User: The target is the bacterial ATP-dependent helicase HrpB: MPSGSRVRVDYADPAAPVLAVKLQETFGWADAPRVAGGRVPVLLHLLSPAGRPVAVTADLASFWRTGYPQVRAELRGRYPRHPWPEDPTTAEPTRRAAPRRR

The starting antibody Fv, with heavy (HC) and light (LC) chains each numbered sequentially, is: VH: QVQLVESGGGLVKPGGSLRLSCAASGFTFSDDAMTWIRQAPGQGLEWVSYINFDGSVKYYADSVKGRFTISRDNAKNSLFLQMNSLRVEDTAVYYCARSLFIGILDVWGQGTTVTVSS VL: DIQMTQSPSSLSASVGDRVTITCRASQSISDWLNWYQQKPGKAPKLLIYAASRLQSGVPSRFSGSGSGTDFTLTISSLQPEDFATYYCQQFYNPPQLTFGQGTRLEIK

This is the structural model for those sequences.
């Protein structure tokens, strides 16, 4: 994990593996991870800082462009002590980087 | 058992008002965003409005903006849609739905019918 | 505005047939597409989310595929209870949602 946290892929459906991860732990990722030697994309369940469901996608790059701005607008006021960079693809998942607006 | 039950539909004249309610049970209502979807007779599904988990963010379809107001009371596990200045084209079955993940409506109520006619 | 066009508008098929319904977006929407089933007089029910992921409790004869602009819902062996209208729905610019016009599936 970019944040140094250990996370486990859920293989309850082996054709559709799921990784549940807090959104801030995915900062710096360009795309979702893949498993089975890169053959199987992982479905991301992106979570709030409190661990609540926020978004699901296997296409993280598109989420950063079209979904993340909405998530940031809805949640940054409720979680003000967590980072909400405007450009999460250049943010460090655990570093105190300057937030960027989108 | 996760359940949504709409109420408050009825017959109303153009220009009138109705307030729809949606009662939630079987899940933690205050964790989830909610959506209103409507379906005119013999027609497809149309998105109407959205409210996030605590009501701090609300969105409306252009066709209802300025006339409809979405709200929620998390203490009562209830979602509302206040419909003012009703028009004949607002005639539809109105569904409430839960958005567990943004944009994905995993639980729907059975709907309540609104008929706007003179 | 993202428009969703379903094809065909209606079809009739026999029990056991393989049925394919398509949905085309007016622009790329990546994998941000859901499929719903609506039986007469009932609320819609989520079948497929994120283009290809089967919702819990949905029979495995249903599958979804596609990304970008072209998406497909397939029923591998049609059952009598599959008589319904099927809707695709995009969520590329949440929370604004757009549904396809629907595909009515009738059992011969």
């Amino acid at each position: 994990m970019p944040s140094g946290s250990r996370v486990r892929v859920d293989y309850a459906d082996p054709a559709a593996p799921v990784l549940a991860v807090k959104l801030q732990e995915t900062f710096g990722w360009a795309d979702a991870p893949r498993v089975a030697g890169g053959r199987v994309p992982v479905l991301l369940h992106l979570l709030s800082p409190a661990g609540r469901p926020v978004a699901v996608t296997a296409d993280l790059a598109s989420f950063w462009r079209t979904g993340y701005p909405q998530v940031r607008a809805e949640l940054r006021g409720r979680y003000p002590r967590h980072p909400w960079p405007e450009d999460p693809t250049t943010a460090e998942p655990t570093r105190r980087a300057a937030p960027r607006r989108r | 058992q996760v359940q949504l039950v709409e109420s408050g539909g009825g017959l109303v004249k153009p220009g009138g008002s109705l307030r729809l309610s949606c009662a939630a049970s079987g899940f933690t209502f205050s964790d989830d965003a909610m959506t209103w979807i409507r379906q005119a007779p013999g027609q497809g599904l149309e998105w109407v409005s959205y409210i996030n988990f605590d009501g701090s963010v609300k969105y409306y379809a252009d066709s209802v903006k300025g006339r409809f107001t979405i709200s929620r009371d998390n203490a009562k596990n209830s979602l509302f849609l206040q419909m003012n200045s009703l028009r004949v084209e607002d005639t539809a079955v109105y569904y409430c739905a839960r958005s567990l993940f943004i944009g994905i409506l995993d639980v729907w109520g059975q709907g309540t019918t609104v008929t706007v006619s003179s | 505005d993202i428009q969703m066009t379903q094809s065909p508008s209606s079809l009739s098929a026999s029990v056991g047939d393989r049925v394919t319904i398509t949905c085309r977006a007016s622009q790329s929407i990546s994998d941000w597409l859901n499929w719903y089933q609506q039986k007469p007089g009932k609320a819609p029910k989520l079948l497929i989310y994120a283009a290809s992921r089967l919702q819990s409790g949905v029979p495995s004869r249903f599958s979804g595929s596609g990304s970008g602009t072209d998406f497909t819902l397939t029923i591998s062996s049609l059952q009598p209870e599959d008589f319904a209208t099927y809707y695709c729905q995009q969520f590329y610019n949440p929370p604004q949602l757009t549904f396809g016009q629907g595909t009515r599936l009738e059992i011969k």

Expert: Every structure and binding outcome here is computed rather than measured.

User: Does the LC p.Tyr92His variant lose affinity for the target?

Expert: No, predicted affinity is preserved. In this CDR-L3 position, either ring rests against target Thr66, and the hydrogen bond to it comes from the backbone, which plausibly explains the tolerance. The starting Fv remains the working design.

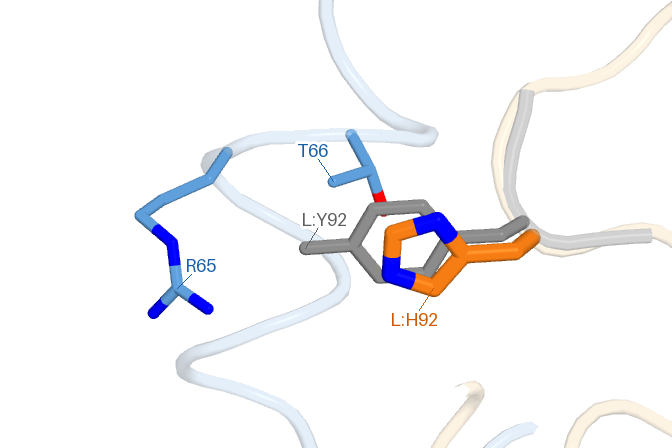
LC p.Tyr92His beside target Arg65 and Thr66, with the old side chain gray, the new one orange and target residues blue. The close-ups each come from a single predicted structure, whose polar contacts are dashed; some don't hold up in repeat predictions, and the text doesn't count them.

User: Do LC p.Asp31Pro and LC p.Pro95Leu together improve or spoil binding?

Expert: They are predicted to spoil it badly, leaving no reliable bound arrangement. LC Asp31 in CDR-L1 hydrogen-bonds to target Thr57 and the Ala58 backbone, while LC Pro95 in CDR-L3 meets target Gln70. Proline cannot replace those side-chain bonds, and either edit could reshape its loop.

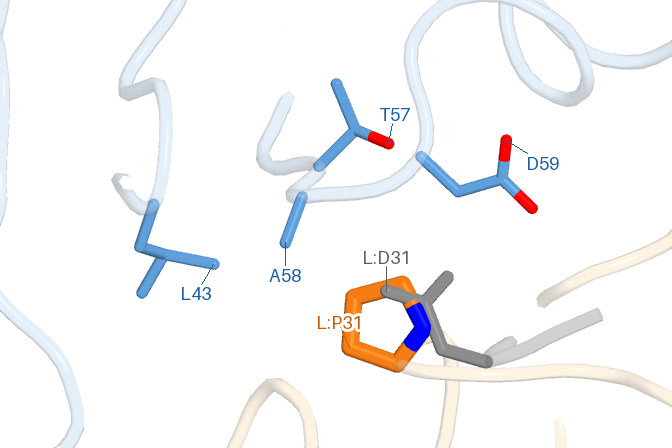
LC p.Asp31Pro with target Leu43, Thr57, Ala58 and Asp59.

User: Is HC p.Leu100Lys a favourable change?

Expert: It is predicted to be neutral, so it is not kept. Lysine lies against target Pro53 just as leucine does at this CDR-H3 position, presumably using the hydrocarbon part of its side chain.

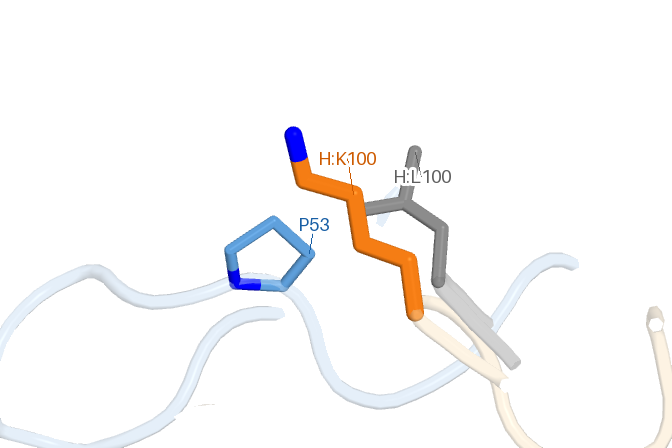
HC p.Leu100Lys beside target Pro53.

User: Indicate whether LC p.Trp32Asp with LC p.Tyr92His raises, lowers or preserves binding.

Expert: The pair raises predicted binding and enters the working design. LC Trp32 in CDR-L1 hydrogen-bonds to target Thr57 and covers Ser62, Phe63, Thr66 and Gly67, whereas aspartate only grazes the surface. LC His92 keeps its hold on target Thr66.

Elsewhere, LC Ser30 gains a hydrogen bond to target Ser62, LC Asp31 settles against Ala58, and HC Asp32 forms a salt bridge with Arg52, although contacts with target Leu75 and Ala16 go. Removing the bulky ring may let the Fv seat differently. Since LC His92 alone is neutral, the gain probably needs LC Asp32, alone or in combination.

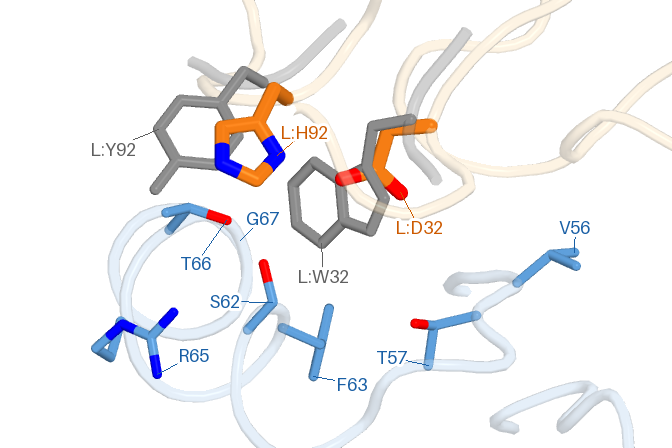
LC p.Trp32Asp and LC p.Tyr92His with target Val56, Thr57, Ser62, Phe63 and Arg65 to Gly67.

User: Is the variant with LC p.His92Thr and LC p.Asn93Thr worse at binding than the working design?

Expert: No, it is predicted to be equivalent, and is set aside. LC Thr92 loses the ring's contact with target Thr66 but retains the backbone hydrogen bond, while LC position 93 only brushes Thr66 either way. The backbone seems to matter more than the ring.

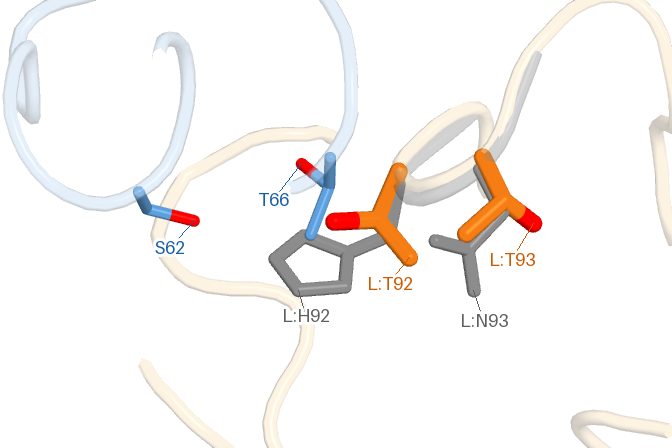
LC p.His92Thr and LC p.Asn93Thr near target Ser62 and Thr66.

User: Does the variant with HC p.Asp32Glu and LC p.Ser30Asp lose affinity?

Expert: Yes, predicted affinity falls sharply, and no dependable complex emerges. LC Ser30 hydrogen-bonds to target Asp59 and Ser62, so aspartate would put like charges together. Glutamate also lengthens the CDR-H1 side chain that pairs with target Arg52. Repulsion is plausible, but the edits cannot be separated.

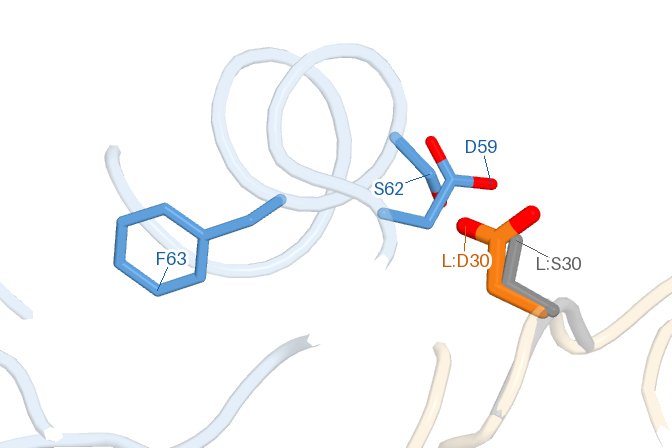
LC p.Ser30Asp, laid onto the earlier design's pose, with target Asp59, Ser62 and Phe63.

User: Does LC p.Pro94Gly tend to improve or spoil binding?

Expert: It spoils predicted binding severely, and the Fv's placement becomes uncertain. LC Pro94 sits against Gly67 on the target's helix. Glycine removes that ring and frees the backbone, which may cost CDR-L3 the shape it needs.

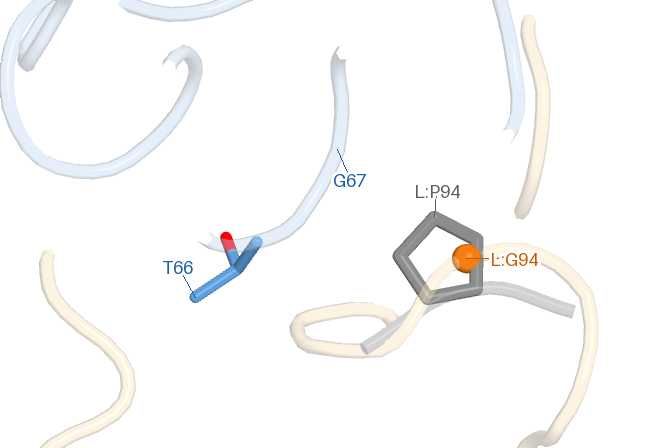
LC p.Pro94Gly beside target Thr66 and Gly67.

User: Is combining HC p.Asp31Asn with HC p.Phe101Tyr favourable?

Expert: The prediction is neutral, and neither edit is kept. In CDR-H1, HC Asn31 gives up salt bridges with target Arg52 and Arg78, but still touches the first and hydrogen-bonds to the second. In CDR-H3, HC Tyr101 keeps phenylalanine's contacts with target His45 and Pro53 to Val56, adding a hydrogen bond to His45. A loss and a gain may cancel.

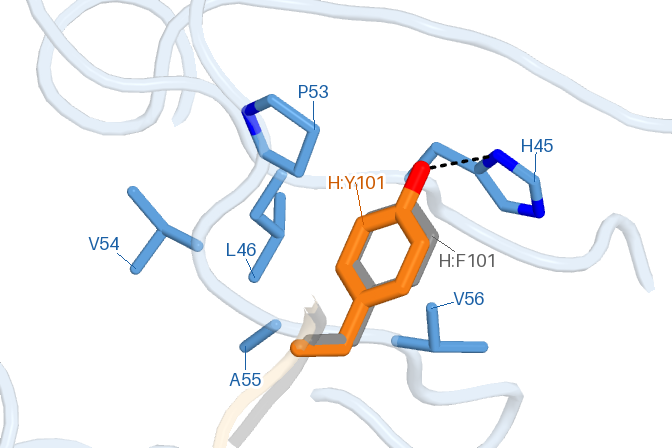
HC p.Phe101Tyr with target His45, Leu46 and Pro53 to Val56.

User: Does HC p.Leu100Pro raise, lower or preserve binding?

Expert: It preserves modelled binding, and the working design stands. Proline also leans on target Pro53, a contact that seems undemanding. LC Tyr49 gains contact with target His45, while HC Asp32 loses its salt bridge with Arg52.

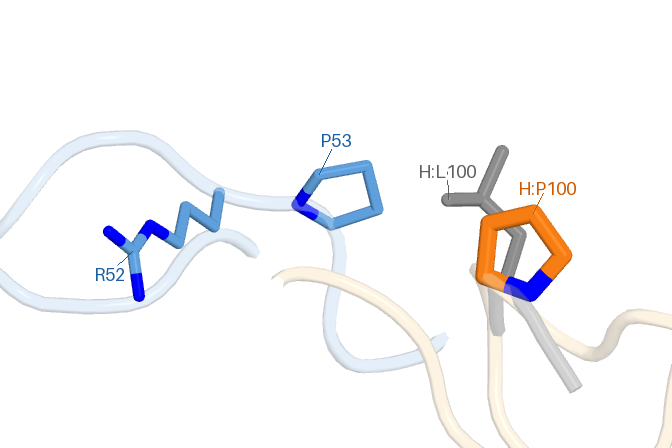
HC p.Leu100Pro near target Arg52 and Pro53.

User: Is the variant with HC p.Tyr50Trp and HC p.Asn52Gly worse than the working design?

Expert: No, it is predicted to be about equal, and is not adopted. In CDR-H2, tryptophan trades tyrosine's hydrogen bond to target Glu74 for contact spanning Gln70 and Glu74. Glycine nearly abandons Glu74, but HC Phe53 now reaches it. The new aromatic contacts may compensate.

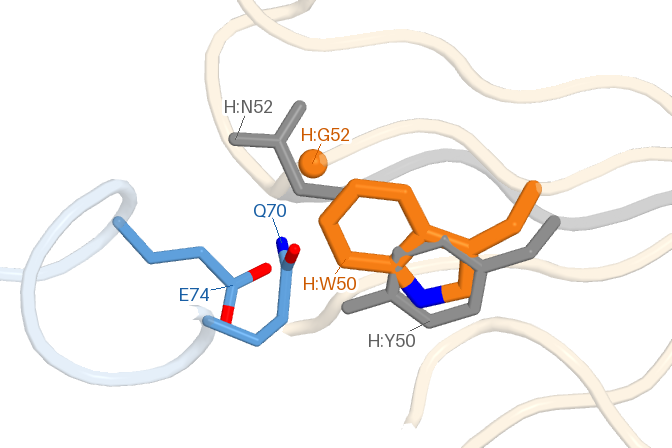
HC p.Tyr50Trp and HC p.Asn52Gly with target Gln70 and Glu74.

User: Does the variant with HC p.Ser30Asp and HC p.Tyr50Leu lose affinity?

Expert: Yes, the predicted loss is large, with no trustworthy docking. HC Ser30 in CDR-H1 only skims target Arg78, while HC Tyr50 hydrogen-bonds to Glu74. Leucine offers that carboxylate neither a polar group nor a broad ring, which may be the problem, though the aspartate could contribute.

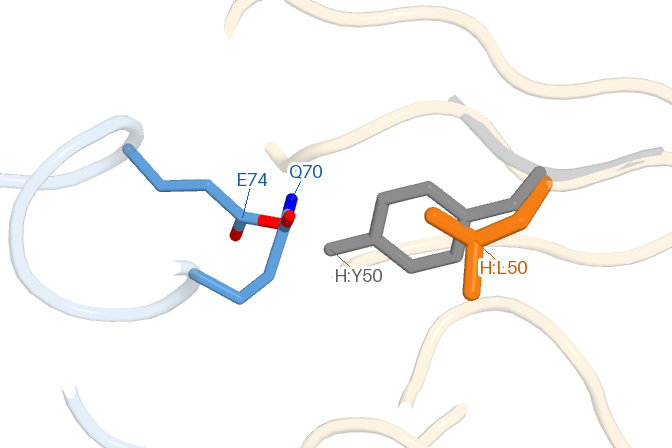
HC p.Tyr50Leu, laid onto the earlier design's pose, with target Gln70 and Glu74.

User: Does LC p.Ala50Trp improve or spoil binding?

Expert: It is predicted to spoil it greatly, leaving the binding mode unresolved. This CDR-L2 alanine lightly touches Leu43 and Val56 on the target's strands. There is probably too little room for tryptophan.

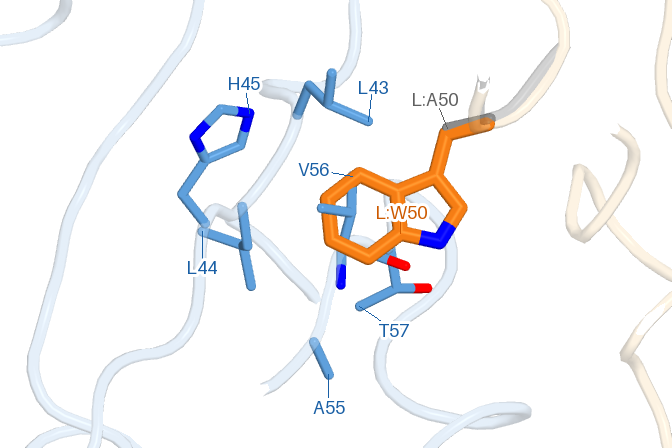
LC p.Ala50Trp, laid onto the earlier design's pose, with target Leu43 to His45 and Ala55 to Thr57.

User: Is HC p.Asp32Ala a favourable change?

Expert: No, it is predicted to be unfavourable. The salt bridge with target Arg52 disappears, and alanine makes no lasting contact. Yet the HC Pro100 variant loses that bridge without a net cost, so the aspartate may also support its own loop.

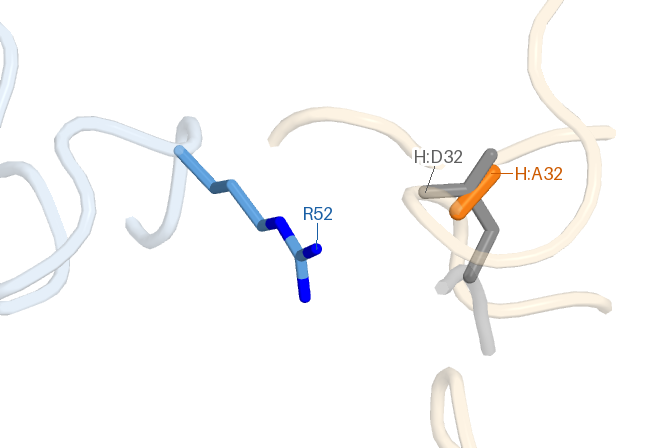
HC p.Asp32Ala near target Arg52.

User: Does HC p.Val57His raise, lower or preserve binding?

Expert: It raises predicted binding and joins the working design. Both side chains lie against target Glu74 from CDR-H2, and LC Tyr49 gains contact with target His45. A polar ring may suit a carboxylate better than valine does, but no new bond to Glu74 appears, so the contacts leave the gain largely unexplained.

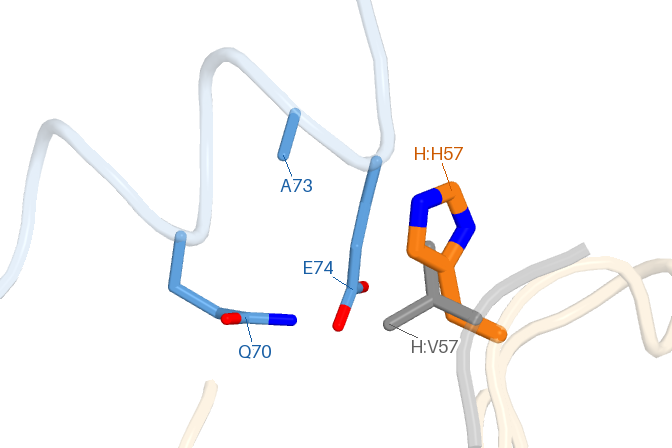
HC p.Val57His with target Gln70, Ala73 and Glu74.

User: Is the variant with HC p.Phe101Tyr and HC p.Ile102Phe worse than the working design?

Expert: Yes, it is predicted to be much worse. HC Ile102 in CDR-H3 forms a backbone-to-backbone hydrogen bond with target Val54 and nestles among Ala55, Gln70 and Val71. Phenylalanine loses Val54 and Ala55 and shifts toward Glu74. HC Tyr101 loses target His45, and HC Leu100, HC Ile104 and LC Asp31 also shed contacts. Tyrosine is tolerated in the earlier pairing, so I suspect the larger residue at 102 pries the loop off the target's strand.

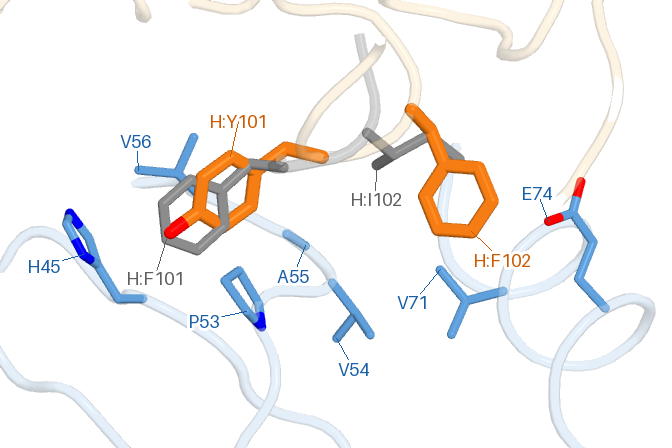
HC p.Phe101Tyr and HC p.Ile102Phe with target His45, Pro53 to Val56, Val71 and Glu74.

User: Does the variant with HC p.Asp31Arg and LC p.His92Gln lose affinity?

Expert: Yes, expected affinity drops steeply, and no credible complex forms. Arginine puts a positive charge where HC Asp31 pairs with target Arg52 and Arg78. LC position 92 bonds to target Thr66 through its backbone and accepts several side chains, so charge reversal is the likelier cause, though it is not isolated.

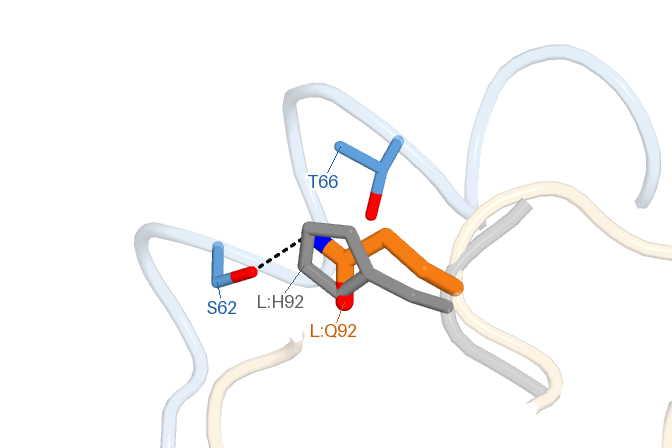
LC p.His92Gln near target Ser62 and Thr66.

User: Do HC p.Phe53His and HC p.Ile102Glu improve or spoil binding?

Expert: They spoil predicted binding heavily, with no convincing fit. HC Phe53 in CDR-H2 rests on target Arg78, and histidine is a smaller, more polar partner. Glutamate would bring a charge into isoleucine's niche by target Ala55 and Val71, near Glu74. That looks costly, but both edits may contribute.

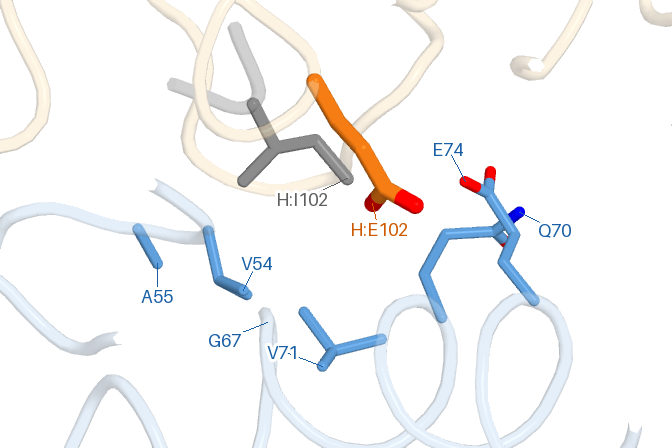
HC p.Ile102Glu, laid onto the earlier design's pose, with target Val54, Ala55, Gly67, Gln70, Val71 and Glu74.

User: Is combining HC p.Tyr50Lys with HC p.Leu100Lys favourable?

Expert: Yes, it is predicted to be favourable, and both edits are kept. HC Lys50 replaces tyrosine's hydrogen bond to target Glu74 with a salt bridge and also hydrogen-bonds to Gln70. HC Tyr59 switches from target Gln70 to Glu74, HC Phe53 regains Leu75, and LC Tyr49 loses a hydrogen bond to His45. HC Lys100 still touches target Pro53 and is neutral alone in the starting Fv, so the new charge pair probably drives the gain.

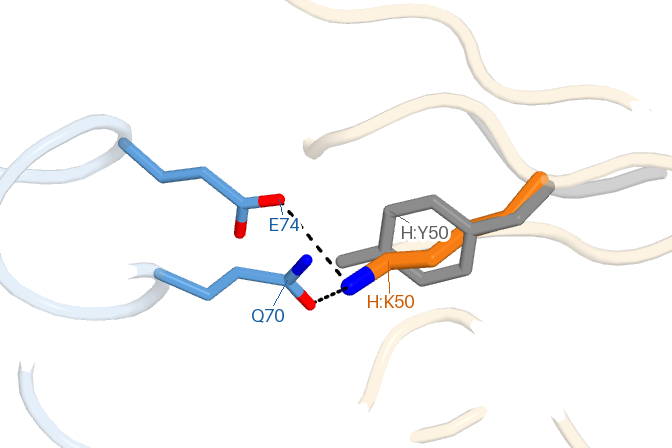
HC p.Tyr50Lys with target Gln70 and Glu74.

User: Which design is best overall, and what does this target want?

Expert: The best carries HC p.Tyr50Lys, p.Val57His and p.Leu100Lys with LC p.Trp32Asp and p.Tyr92His. Its predicted binding is far better than the start's, with moderate confidence in the interface.

Its sequence is: VH: QVQLVESGGGLVKPGGSLRLSCAASGFTFSDDAMTWIRQAPGQGLEWVSKINFDGSHKYYADSVKGRFTISRDNAKNSLFLQMNSLRVEDTAVYYCARSKFIGILDVWGQGTTVTVSS VL: DIQMTQSPSSLSASVGDRVTITCRASQSISDDLNWYQQKPGKAPKLLIYAASRLQSGVPSRFSGSGSGTDFTLTISSLQPEDFATYYCQQFHNPPQLTFGQGTRLEIK

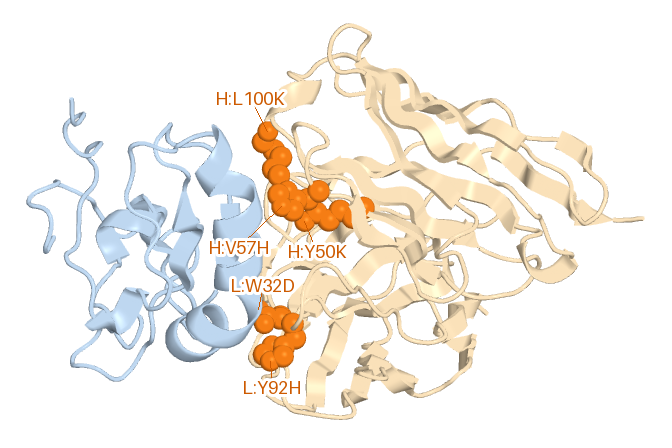
The final complex, with the target pale blue, the binder pale orange and side chains that differ from the start as orange spheres.

The predictions favour a CDR-H3 that hugs target Pro53 to Val56, with an aromatic residue at HC 101 and isoleucine at HC 102, whose backbone bonds to Val54. Around target Gln70 and Glu74, they favour lysine at HC 50 and histidine at HC 57. Near target Arg52 and Arg78, they favour aspartates at HC 31 and 32, though asparagine is tolerated at 31 alongside HC Tyr101.

On the light chain, they favour Ser30 and Asp31 for hydrogen bonds to target Ala58, Asp59 and Ser62, aspartate over tryptophan at 32, a small residue at 50 and proline at 94. HC 100 and LC 92 accept varied side chains.

The clearest things to avoid are bulk at LC 50, glycine at LC 94 and alanine at HC 32. Paired edits also warn, less directly, against bulk or charge at HC 102, leucine at HC 50, and like charges facing target Asp59, Arg52 or Arg78.